The starting design is a 122-residue nanobody that has no convincing modelled position on its target, a bacterial HTH IS408-type domain-containing protein.

Target: MAKKKKRTAMRKIREILRLHFDSKSSNRQIADALQMSKTNVYNSLSRFKESELTWPIPEDMPDTELQEGI

Starting nanobody: QVQLQESGGGLVQAGGSLRLSCAASGTTSDIIVMGWYRQAPGKERELVASIGRKGRTNYADSVKGRFTISRDNAKNTVYLQMNSLKPEDTAVYYCAVRDKDSYNRAGDFSYWGQGTQVTVSS

Folding the sequences together gives this model.
Amino acid sequence: MAKKKKRTAMRKIREILRLHFDSKSSNRQIADALQMSKTNVYNSLSRFKESELTWPIPEDMPDTELQEGI
Amino acid sequence: QVQLQESGGGLVQAGGSLRLSCAASGTTSDIIVMGWYRQAPGKERELVASIGRKGRTNYADSVKGRFTISRDNAKNTVYLQMNSLKPEDTAVYYCAVRDKDSYNRAGDFSYWGQGTQVTVSS
């Protein structure tokens, strides 16, 4: 159960990043598209941008590494 | 405000080496990531390498094993050692910085240098 929830959270983070960087969508547009709160979108982007990760994320980066990097 | 000054570009023959430097000045205490992008004529700007303040590195697949990024935190300077250069590496190389304020911006990096030309002849 915890493993499935982490996997779902990392998939949503990858989608937030793609919509932000590639589609240049606003936080509101991302929140609407992913059925998330605007605050959750903002917090996810802030965690990424304060991390040492850079866009694009390597396609072969495992979810555990992404979660630990943010 | 962060100001970036690149140096070390130039003309080199294939198989040769160059070392790029980029010094950051201004309000540098909030710099999280420093990196290098490059853009060849008619192509999109692409990430070459990045390094975080704790030392996490990332490299484009096309430069792995040939380029090494390093950082001197005391000097707020990032270096790109480019070995085994190929004509395909010819581009303008841009230093870039991400700081804590970057989450207010659409792009990944907040500040950019003016670029330094690297030309690799066959």
């Amino acid at each position: 159960m915890a493993k499935k929830k982490k996997r779902t959270a990392m998939r949503k983070i990858r989608e937030i990043l793609r919509l932000h960087f590639d589609s240049k969508s606003s936080n509101r547009q991302i929140a609407d598209a992913l059925q998330m709160s605007k605050t959750n979108v903002y917090n996810s982007l802030s965690r990424f941008k304060e991390s040492e990760l850079t866009w694009p994320i390597p396609e072969d980066m495992p979810d555990t590494e992404l979660q630990e990097g943010i | 405000q962060v100001q970036l000054q690149e140096s070390g570009g130039g003309l080199v023959q294939a198989g040769g080496s160059l070392r790029l430097s980029c010094a950051a000045s201004g309000t540098t205490s909030d710099i999280i990531v420093m990196g290098w992008y490059r853009q060849a004529p008619g192509k999109e700007r692409e990430l070459v390498a990045s390094i975080g303040r704790k030392g996490r590195t990332n490299y484009a697949d096309s430069v792995k094993g040939r380029f090494t990024i390093s950082r001197d935190n005391a000097k707020n300077t990032v270096y790109l050692q480019m070995n085994s250069l190929k004509p395909e590496d010819t581009a303008v190389y841009y230093c870039a910085v991400r700081d804590k304020d970057s989450y207010n911006r659409a792009g990944d990096f907040s500040y950019w240098g003016q670029g330094t030309q690297v030309t690799v002849s066959s």

Every structure and effect on binding here is computed, not measured. Residues are numbered sequentially along each chain, without an antibody numbering scheme.

Introducing A106P in CDR3 is predicted to leave binding about where it was. The proline just grazes target Lys49, and stiffening the loop here brings no evident benefit, so Ala106 stays.

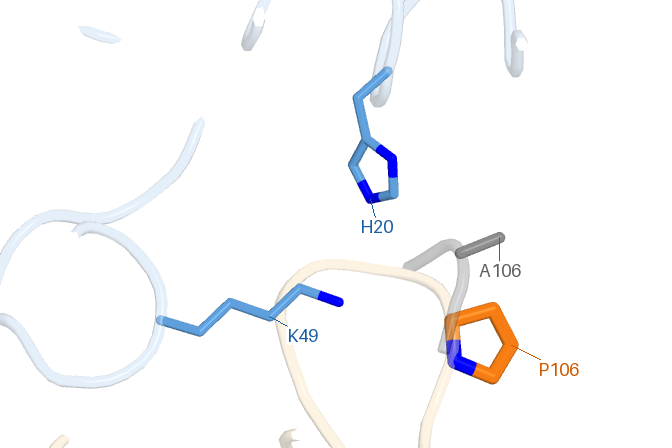
A106P near target His20 and Lys49, with the old side chain gray, the new one orange and target residues blue. These views use one predicted model apiece and draw its polar contacts as dashes; the description keeps to bonds found in a majority of the models.

The way I read the prediction, A106Q is a non-event for binding. Glutamine offers more reach and an amide for hydrogen bonding, but the nanobody still finds no settled position.

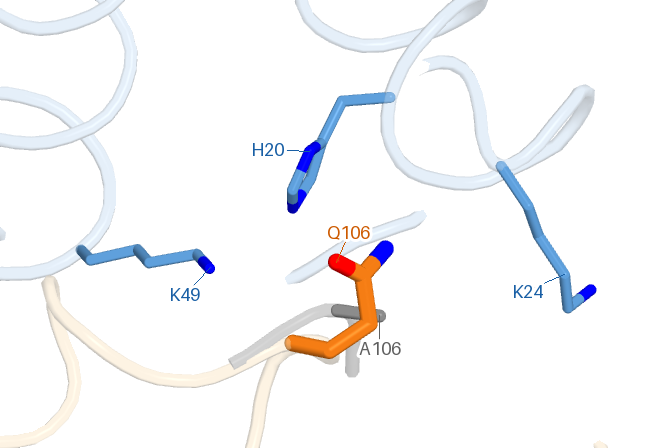
A106Q with target His20, Lys24 and Lys49.

For K54Y in CDR2, predicted binding holds level with the start. The tyrosine rests against target Glu52 and hydrogen bonds to it through the backbone, which requires no aromatic ring. Lys54 stays.

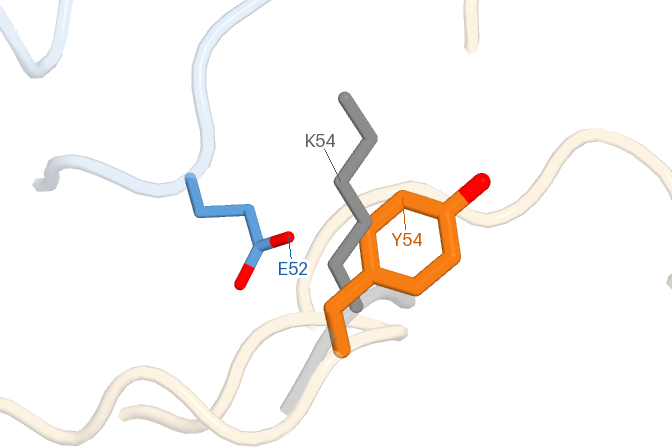
K54Y beside target Glu52.

Assuming the binder acquires G107D and S110N in CDR3, the complex is expected to be more stable. Where the start had no reliable contacts, Asp107 forms a salt bridge with target Lys24, while Asn110 makes no lasting contact. The charge pair is a tempting explanation, but the substitutions arrive together and neither can take the credit alone. This becomes the best design so far.

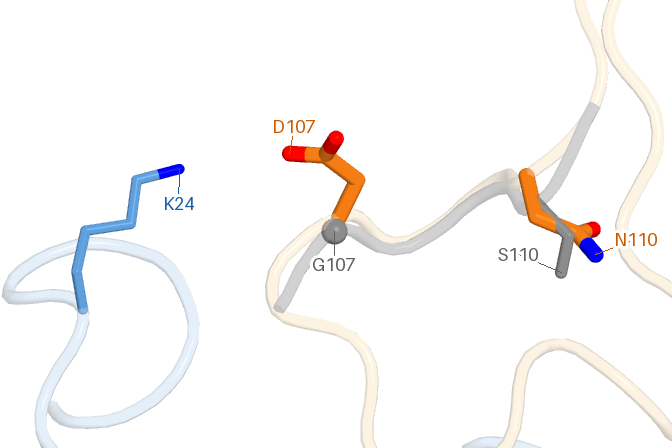
G107D and S110N with target Lys24.

If that design is given R105K, it will likely bind no differently in the model. Both residues hydrogen bond to target His20 and Lys49 through the CDR3 backbone, so swapping one positive side chain for another presumably disturbs little. Arg105 stays.

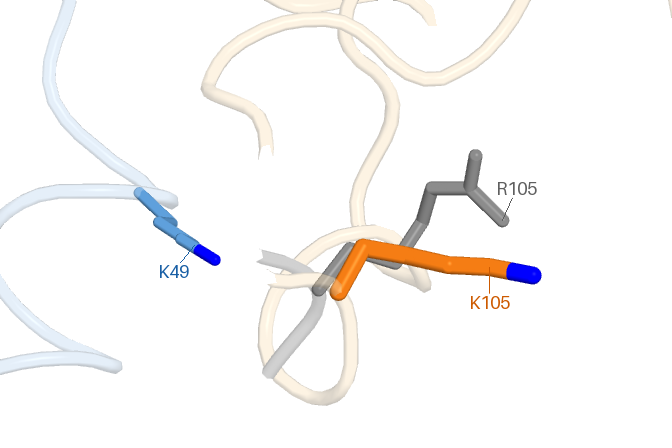
R105K beside target Lys49.

Introducing R98W in CDR3 is predicted to lower binding sharply. Arg98 lies against target Lys49 and hydrogen bonds to the backbone of Lys49, Ser51 and Leu53, where a helix gives way to a loop. With tryptophan, the nanobody has no dependable placement. Arginine can donate to several carbonyls at once, which a rigid indole with one donor probably cannot replace.

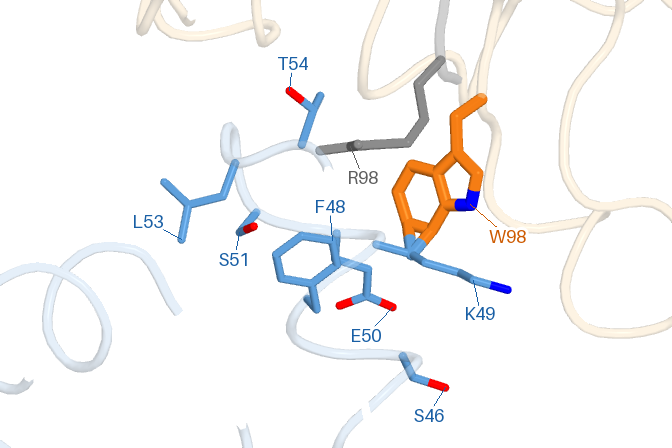
R98W among target Lys49, Ser51, Leu53 and their neighbours.

As I see it, I32S in CDR1 is a loss for predicted binding. Ile32 leans on target Glu50, and with serine the binding position becomes uncertain. Glutamate has a nonpolar stretch below its charge, and serine is probably too small and polar to cover it. Ile32 stays.

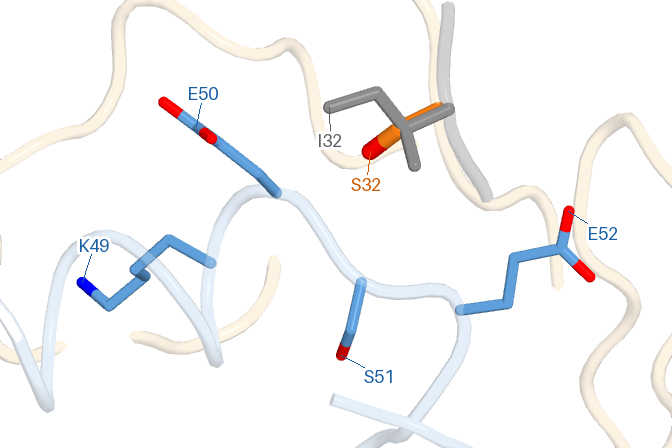
I32S with target Lys49, Glu50, Ser51 and Glu52.

For D108Q in CDR3, computed binding improves. Asp108 already sits against target Phe21 and Trp55 and hydrogen bonds to the Trp55 backbone. Gln108 keeps all of that and also reaches target Thr54. A longer, neutral amide plausibly suits this aromatic patch better than a carboxylate, which is costly to take out of water.

Contacts shift elsewhere too. Binder Ile32 gains contact with target Glu52, and binder Asn58 trades a hydrogen bond to the Glu52 backbone for bonds to the side chain and backbone of Thr54. Binder Asp107 loses its salt bridge to target Lys24, so that pair appears dispensable. Gln108 joins the best design so far.

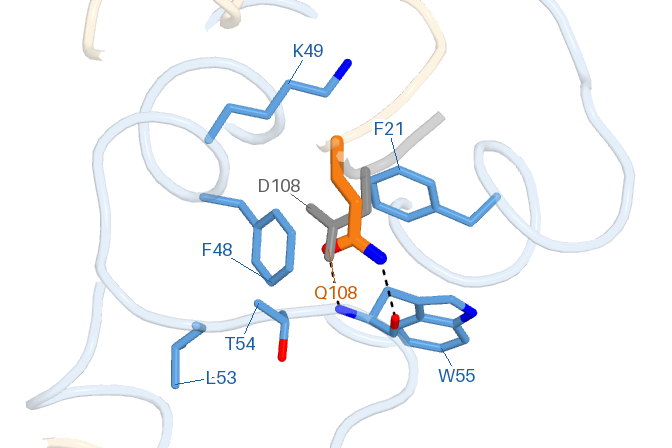
D108Q with target Phe21, Thr54, Trp55 and nearby residues.

Assuming the binder takes on S50L and G52F in CDR2, the modelled complex will be far less stable. Ser50 touches and hydrogen bonds to target Thr54, while Gly52 just brushes target Glu52. With both enlarged, no clear binding position remains. Crowding and the lost hydroxyl are reasonable suspects, though their effects cannot be separated here.

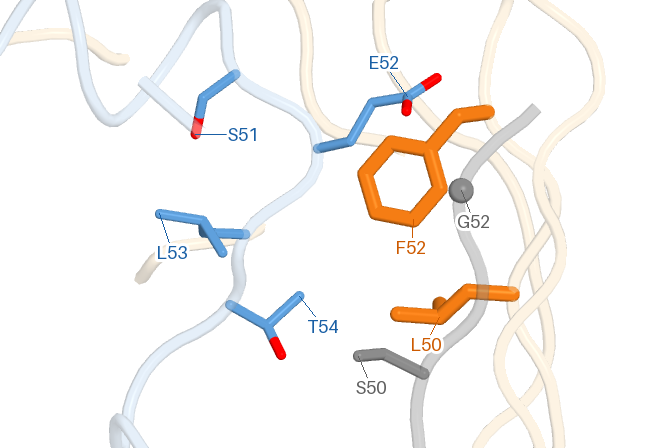
S50L and G52F facing target Ser51, Glu52, Leu53 and Thr54.

If the binder is given S50H alone, it is expected to bind much worse than the best design so far. Histidine still contacts target Thr54, but the hydrogen bond is gone. Both replacements at this position fit the idea that it needs a small, well-placed hydroxyl.

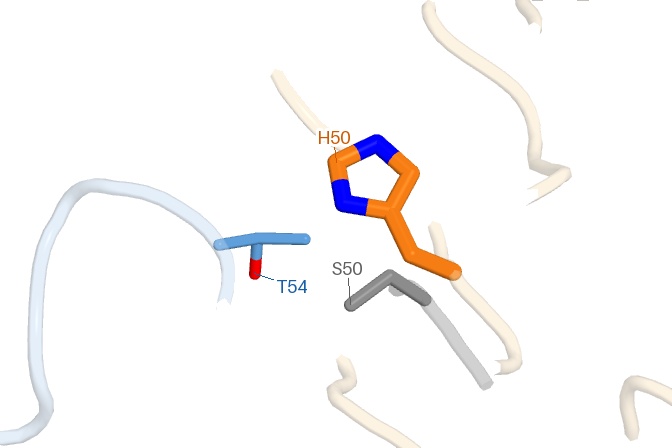
S50H beside target Thr54.

Introducing Q108H is predicted to weaken binding greatly. Glutamine fits against target Phe21, Thr54 and Trp55, whereas histidine leaves the nanobody without a reliable position. My inference is that the ring cannot reproduce the hydrogen bond to the Trp55 backbone that both aspartate and glutamine make.

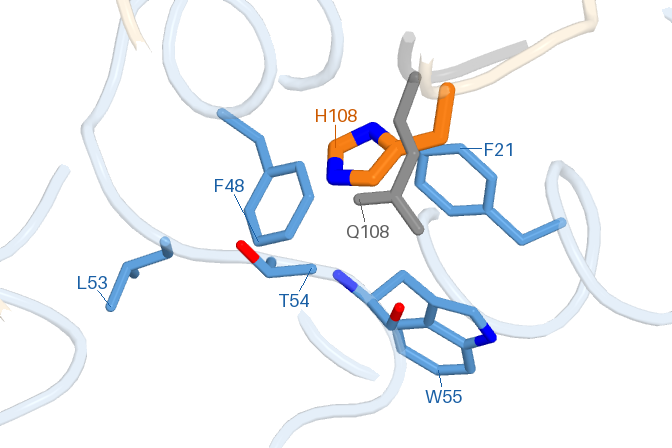
Q108H with target Phe21, Phe48, Leu53, Thr54 and Trp55.

The way I see it, Y103S in CDR3 is a gain for predicted binding. Tyr103 rests on target Ser46, while serine only skims Ser46 and Lys49. The contacts don't explain why less contact helps, although the bulky ring may have been awkward to accommodate. Ser103 is carried into the best design so far.

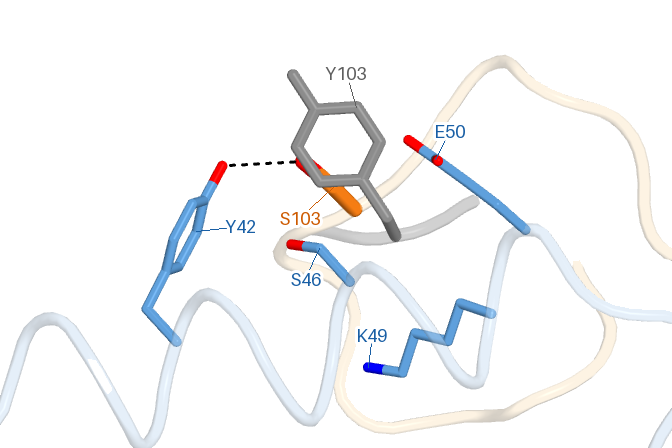
Y103S near target Tyr42, Ser46, Lys49 and Glu50.

For V33Y in CDR1 together with G52L in CDR2, modelled binding worsens severely. Val33 sits against target Glu52, which binder Gly52 also lightly touches, and the larger pair yields no trustworthy placement. Both designs that enlarge Gly52 fare badly, suggesting a tight space, but each carries another substitution that could be responsible.

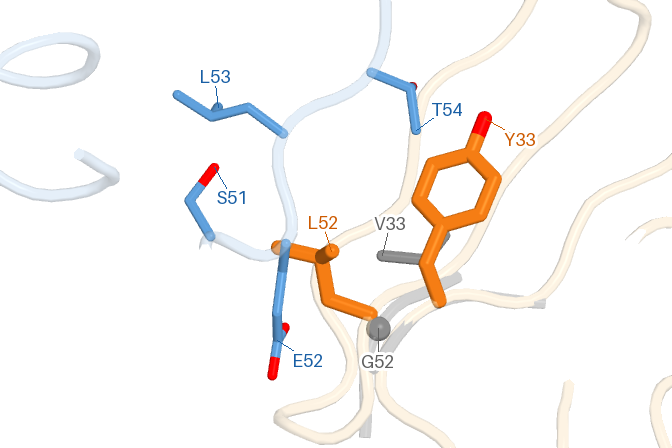
V33Y and G52L laid onto the earlier design's pose, with target Ser51, Glu52, Leu53 and Thr54.

Assuming the binder acquires Q108H, this time with Ser103 present, the predicted complex will again be far less stable. Glutamine's contacts with target Phe21, Thr54 and Trp55 give way to an unsettled position, so the preference holds in both backgrounds. Gln108 stays.

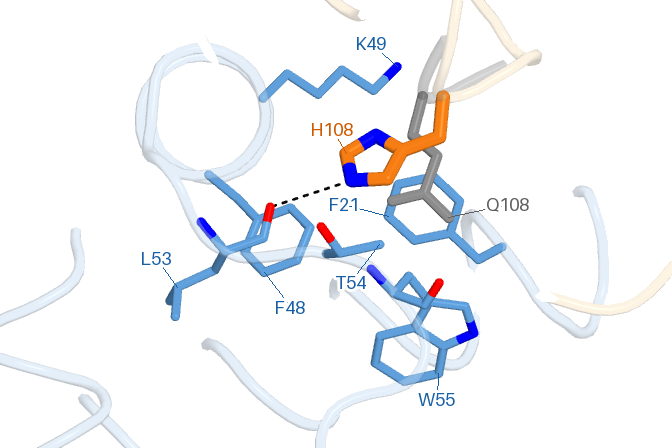
Q108H with target Phe21, Thr54, Trp55 and surrounding residues.

If the binder is given K100D and A106Q in CDR3, it is expected to bind much as before. Position 100 makes no consistent target contact with either charge. Ala106 has a backbone hydrogen bond to target His20, which gives way to glancing contacts between Gln106 and target His20, Phe21, Lys24, Ser25 and Lys49. Neither substitution is kept.

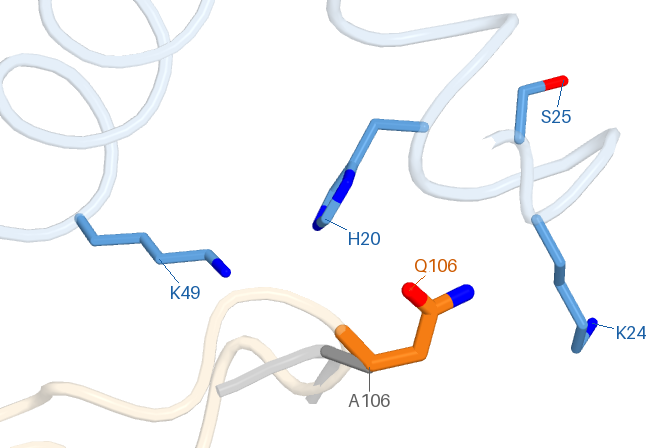
A106Q from the paired substitution, with target His20, Lys24, Ser25 and Lys49.

Introducing A106Q alone into the best design so far leaves predicted binding intact. Here glutamine keeps the backbone hydrogen bond to target His20, and its longer side chain seems to add nothing. Ala106 stays.

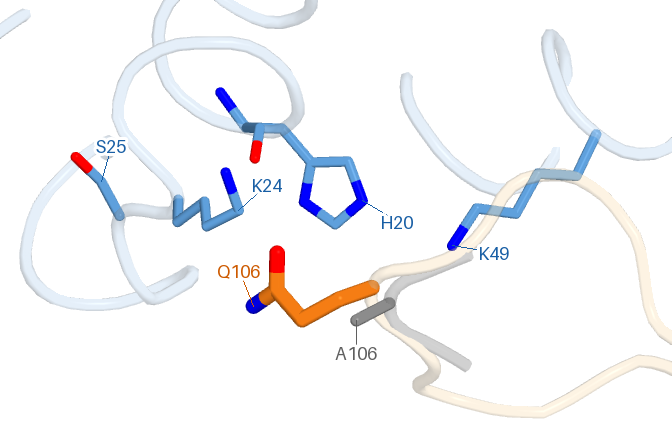
A106Q with target His20, Lys24, Ser25 and Lys49.

The best design overall carries Y103S, G107D, D108Q and S110N. Its predicted binding is far better than the start's, although confidence in the modelled interface is only moderate.

Final nanobody: QVQLQESGGGLVQAGGSLRLSCAASGTTSDIIVMGWYRQAPGKERELVASIGRKGRTNYADSVKGRFTISRDNAKNTVYLQMNSLKPEDTAVYYCAVRDKDSSNRADQFNYWGQGTQVTVSS

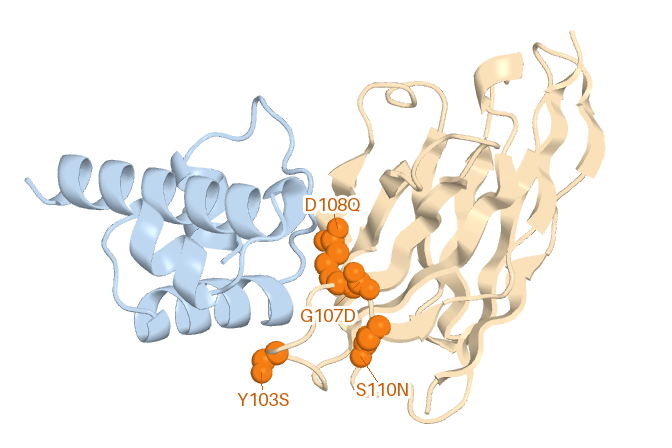
The whole final complex, with the target pale blue, the binder pale orange and side chains that differ from the start as orange spheres.

Against this target, the predictions favor a binder that follows the stretch from Lys49 to Pro56 and hydrogen bonds to its exposed backbone. In CDR3, that means arginine at 98 for the backbone of target Ser51 and Leu53, and glutamine at 108 against target Phe21, Thr54 and Trp55. Binder Ser50 and Asn58 supply hydrogen bonds to target Thr54, with binder Phe109 packed alongside. The aliphatic Ile32 and Val33 of CDR1 cover target Glu50 and Glu52, while the CDR2 backbone bonds to Glu52 and binder Arg56 pairs with target Glu65.

The predictions also prefer serine to tyrosine at binder position 103, and favor Asp107 and Asn110 as a pair. They are indifferent to the substitutions tried at 54, 100, 105 and 106, where contact is largely through the backbone or absent. They argue against rings at 98 or 108, shrinking Ile32 to serine, and adding bulk at Ser50. Enlarging Val33 or Gly52 also looks risky, though that evidence comes only from paired substitutions.